# Side-chain replacements in a minibinder against Cas2

The target is the CRISPR-associated endoribonuclease Cas2 from Termititenax.

Target sequence: MGWFLVCFDLPTNNKKERRNAYRFRRHLLKQGYSMVQQSIYSRSYYNAERAEQFIKDIKVSAPTDGNIQMLTLTEQQWQQIVHIGNSGYQNSKYKQEPAQPTTKQIAFW

Starting binder: SGAEFYLYLFNLFQKEGGDANAAKKVLLRLLREIEKNASPELKKKIEELMEKIKKIGGEDALEIFFQVLEARSPEEVIKIIEKLLEEAN

All structures and binding effects described here are computed, not measured.

## E63->R/L69->M/L84->A

Binder E63 forms a salt bridge with target K15 and rests against Y22. Binder L69 makes a backbone hydrogen bond with target Q38, and binder L84 contacts target R18.

Predicted affinity is flagged as down, so the starting design remains the running best. The variant has no reliable pose. An arginine facing target K15 may turn attraction into repulsion, but the three replacements cannot be separated.

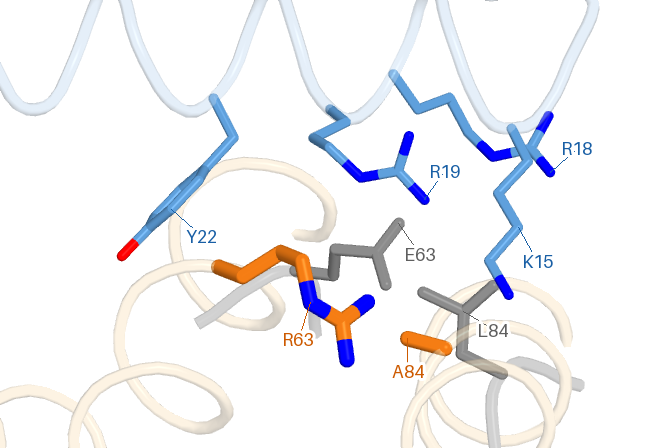
E63->R and L84->A near target K15, R18 and Y22, with old side chains gray, new ones orange and target residues blue. Here and below, any dashes link polar atoms that lie close in one sampled model; the text follows the consensus of the predictions, so the two can differ.

## S73->D

Binder S73 sits in a loop without lasting target contact. With S73->D, the modelled association seems to hold, and the running best stays. The aspartate grazes target W109 while binder F5 loses target F108, apparently with little net effect.

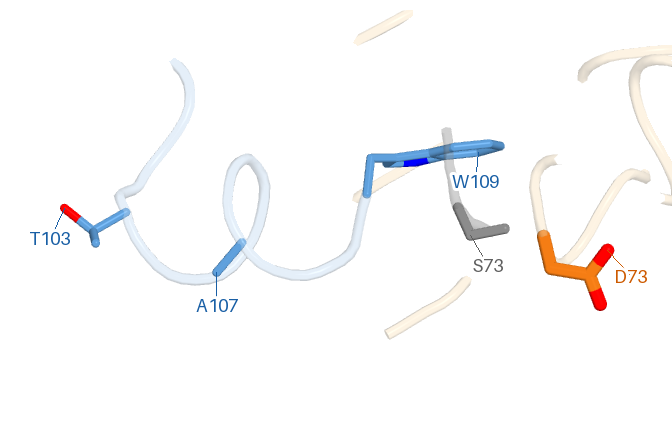
S73->D with target T103, A107 and W109.

## P74->W

Binder P74, in helix 5, makes no consistent target contact. The P74->W binder is predicted to be a comparable hit to the running best and is not kept. Its placement is too uncertain to tell whether the large ring finds a partner.

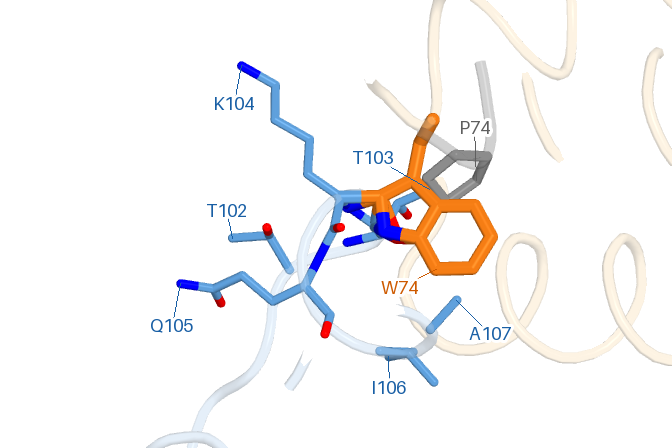
P74->W with target residues T102 to A107.

## F10->M

Binder F10, in helix 1, lies against target L29 and M35. The model suggests that F10->M leaves affinity far higher than before, and this variant becomes the running best.

Methionine keeps both partners, and binder Q14 now also reaches target L29. A flexible hydrophobic chain probably fits this patch better than a rigid ring, letting the next turn of the helix settle against the target.

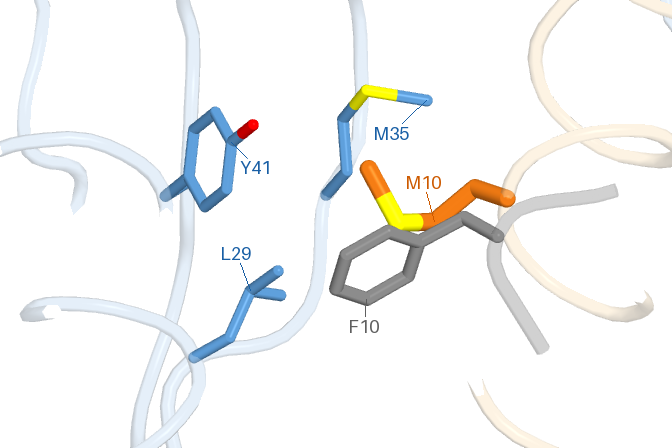
F10->M with target L29, M35 and Y41.

## F5->V/F13->E/L69->T

Binder F5 leans on target W109, binder F13 brushes target L29, and binder L69 has its backbone hydrogen bond with target Q38.

Against the running best, this set is predicted to give a far poorer binder and is dropped. No dependable pose emerges. Losing two aromatic rings, placing a charge near a leucine, or putting β-branched residues into helices could each contribute.

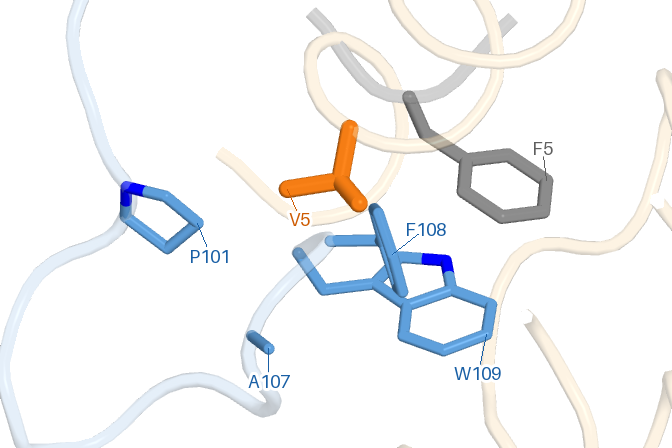
F5->V, with the variant laid onto the earlier design's pose, near target A107, F108 and W109.

## Y8->Q

Binder Y8, in helix 1, has no stable target partner. Predicted affinity for Y8->Q is flagged as up, and the replacement joins F10->M in the running best.

The glutamine lies against target A107 and hydrogen-bonds to its backbone, while binder F5, L9 and L12 gain contact with target I106. The amide may pin this target loop beside helix 1. That seems to outweigh the lost contacts of binder I34 with target W109 and binder L69 with target Q38.

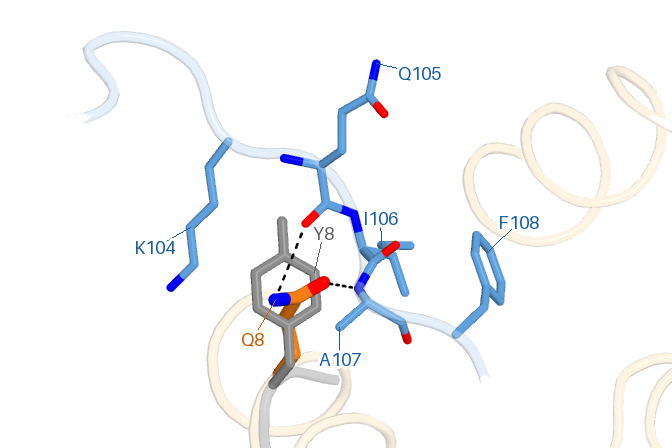
Y8->Q with target I106, A107 and F108.

## A3->L

Binder A3 lies in the N-terminal loop with no persistent target contact. With A3->L, the computed association seems to deteriorate sharply, so alanine stays.

The leucine meets target S87, but binder Y6 loses target Q37 and binder R72 loses its backbone hydrogen bond with target W109. A branched hydrophobic group in these polar surroundings may disturb more useful contacts.

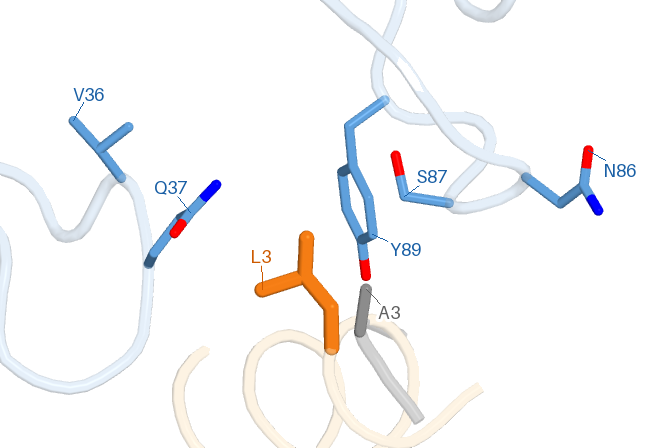
A3->L with target Q37, S87 and Y89.

## E59->R

Binder E59, in helix 4, hydrogen-bonds to target Y22 and forms a salt bridge with target R23. The E59->R binder is a much weaker predicted hit than the running best and is discarded. It cannot be placed with confidence, but the reversed charge likely breaks the salt bridge and repels this arginine-rich target helix.

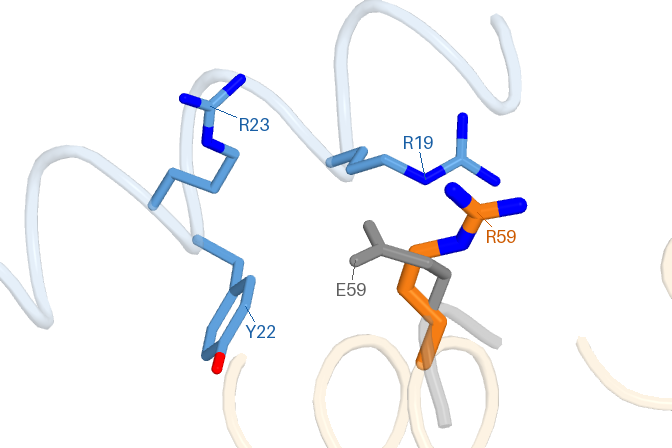
E59->R with target R19, Y22 and R23.

## E4->V/D19->E/A71->N

All three binder positions are in loops. E4 rests on target A107, while D19 and A71 only skim target R26 and W109, respectively.

The model suggests that the set leaves affinity far lower than before, and it is not carried forward. Without a trustworthy pose, the contacts offer no explanation.

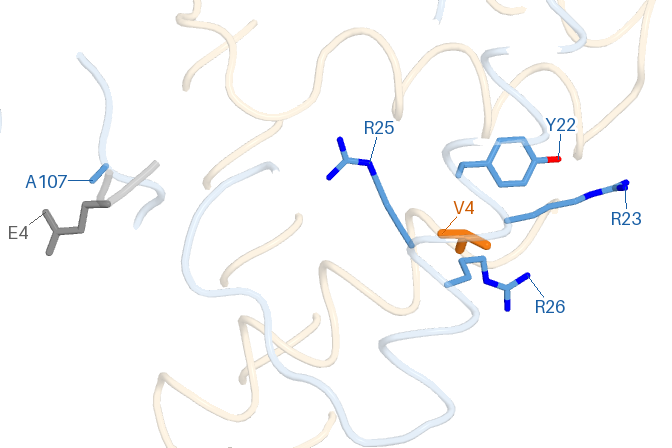
E4->V, with the variant laid onto the earlier design's pose, and target Y22, R26 and A107.

## I34->W

Binder I34, in helix 2, contacts target F108. Against the running best, I34->W is predicted to leave binding about unchanged, so isoleucine stays.

Tryptophan keeps that contact and hydrogen-bonds to the backbone of target F108, a residue that binder L9 now also reaches. However, binder F5 and L9 lose target I106, and binder Q8 stops packing against target A107. The gains and losses appear to cancel.

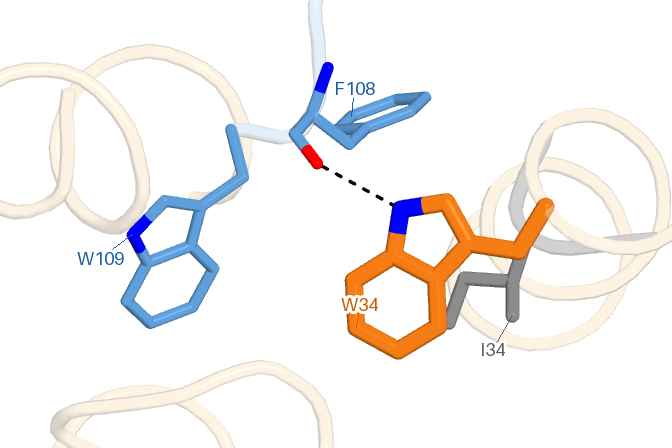
I34->W with target F108 and W109.

## R72->K

Binder R72, in a loop, makes a backbone hydrogen bond with target W109. Predicted affinity for R72->K is flagged as flat, and arginine is retained. Lysine preserves the charge but only brushes W109, which suggests that the hydrogen bond contributes little.

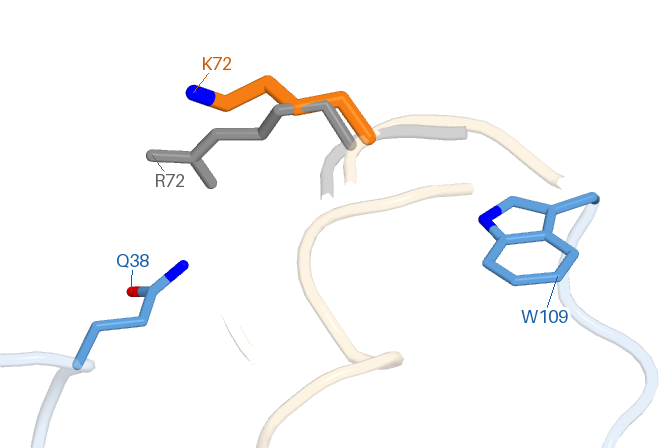
R72->K with target Q38 and W109.

## N11->S/E33->I/R72->N

Binder N11 has no regular partner on the target, binder E33 lies against target F108, and binder R72 bonds to target W109. With this set, the modelled association seems to deteriorate, and the running best stands.

Binder S11 remains unengaged, I33 contacts target I106 and F108, and binder N72 just reaches target W109. Binder F5, Q8 and L9 lose packing against target I106 and A107. I34->W sheds the same contacts at no net cost, so these losses alone do not explain the decline.

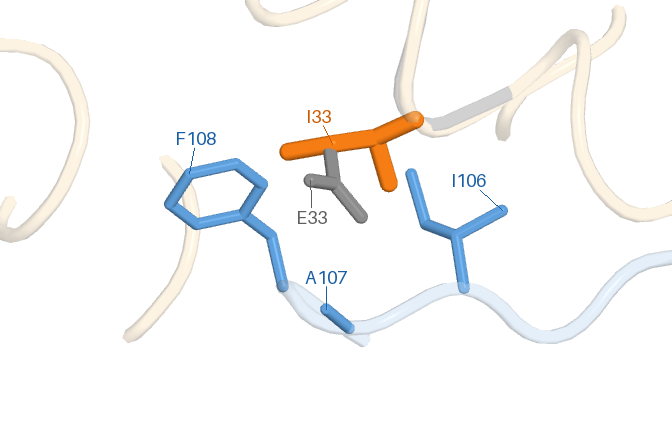
E33->I, with the old binder laid onto the new pose, near target I106, A107 and F108.

## S1->G

Binder S1 makes glancing contact with target N86, F108 and W109. The S1->G binder is expected to be a comparable hit to the running best and is not adopted. Glycine touches target G88 and W109 just as lightly, so this terminal side chain probably matters little.

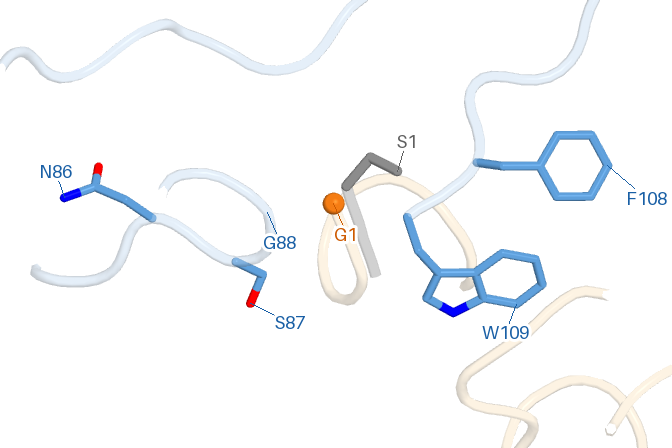
S1->G with target N86, G88, F108 and W109.

## Q8->A/R72->M/P74->L

Binder Q8 hydrogen-bonds to the backbone of target A107, while binder R72 and P74 both engage target W109. The model suggests that this set leaves affinity much lower than before, and it is rejected.

The pose shifts. Binder A8 meets target P101, and binder M72 and L74 have no lasting target contact. Binder Y6 loses target Q37, and binder L9 and L12 lose target I106. Removing the amide at position 8 is a plausible cause, though no variant isolates Q8->A.

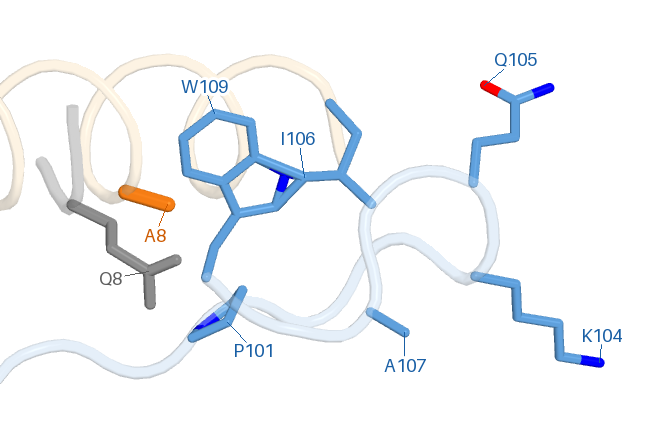
Q8->A with target P101, I106 and A107.

## P74->S

In the running best, binder P74 sits against target W109. P74->S is predicted to leave an essentially unchanged binder, so proline stays. Serine keeps only a faint contact with W109, implying that this packing is dispensable.

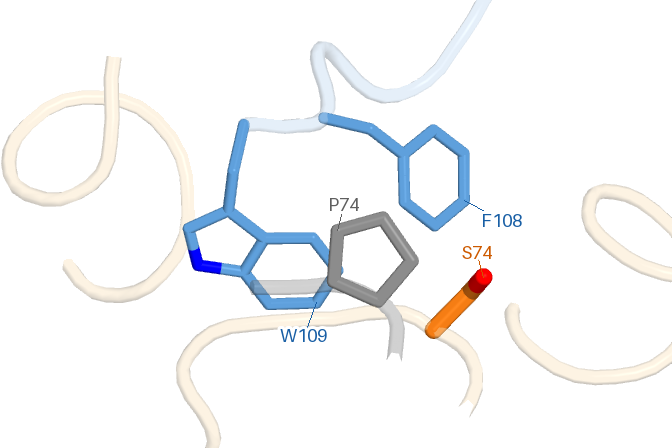
P74->S with target F108 and W109.

## A3->Q/F13->Q/L84->I

Binder A3 has no stable target contact, binder F13 grazes target L29, and binder L84 rests on target R18. Predicted affinity is flagged as sharply down, and the set is dropped.

The pose is unresolved. Every variant that alters binder F13 or L84 fares worse, perhaps because they support the fold or interface, but neither is ever replaced alone.

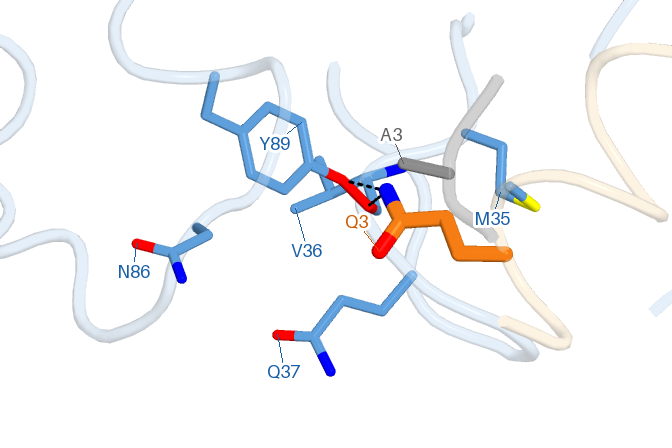
A3->Q with target Q37, N86 and Y89.

## A3->Q/E70->F/S73->D

Binder E70, in helix 4, forms a salt bridge with target R25 and contacts target Q38. Binder A3 is unengaged, and binder S73 skims target W109. With this set, the computed association seems to improve, and all three replacements enter the running best.

Binder F70 lies against target R25 and Q38, and binder Q3 lightly touches target Y89. Binder D73 has no lasting contact, and F5 loses target I106. An aromatic ring against the long arginine and glutamine side chains may be worth more than the salt bridge. S73->D is neutral on the starting design, which points toward the other two replacements, but neither is isolated.

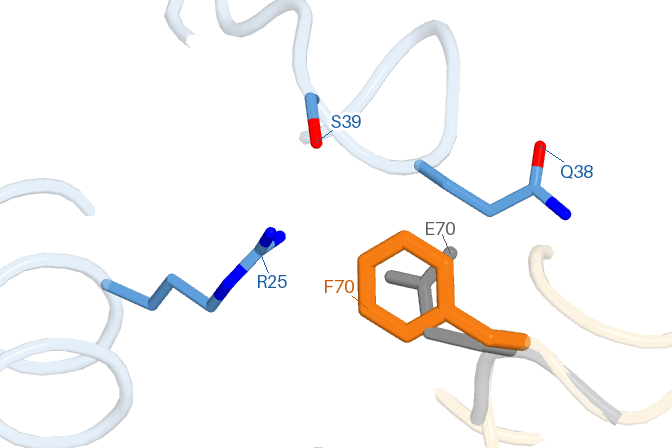
E70->F with target R25, Q38 and S39.

## A3->Q/Y8->Q/F10->M/E70->F/S73->D

The overall best design carries these five replacements. It is predicted to bind far better than the start, with a confidently modelled interface.

Final binder: SGQEFYLQLMNLFQKEGGDANAAKKVLLRLLREIEKNASPELKKKIEELMEKIKKIGGEDALEIFFQVLFARDPEEVIKIIEKLLEEAN

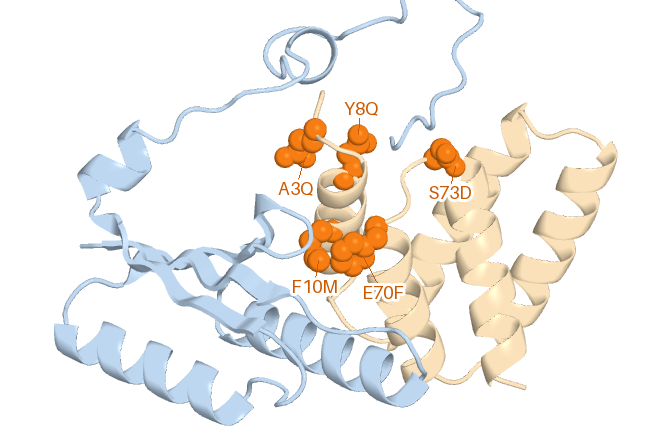
The final complex, with the target pale blue, the binder pale orange and side chains that differ from the start as orange spheres.

## What the predictions favor against Cas2

On binder helix 1, the predictions favor a flexible hydrophobic residue at position 10 against target L29 and M35, supported by binder L7 and Q14. The aromatic binder Y6 covers target M35, Q37 and Q38. Glutamine is preferred to tyrosine at binder position 8. It initially bonds to target A107, but in the final model it gathers around target F108 with binder F5, L9 and L30.

Opposite the target's basic helix, the favored design keeps acidic binder E59, D60, E63 and E87, which pair with target K15, R18 and R23. Hydrophobic binder L62, F66 and F70 cover target Y22, R25 and R26, so not every target arginine needs a countercharge.

The clearest things to avoid are a positive charge at binder position 59 and leucine at position 3. Combined replacements also suggest caution in removing binder Q8, F13 or L84. Single replacements at binder positions 1, 34, 72, 73 and 74 bring no predicted gain.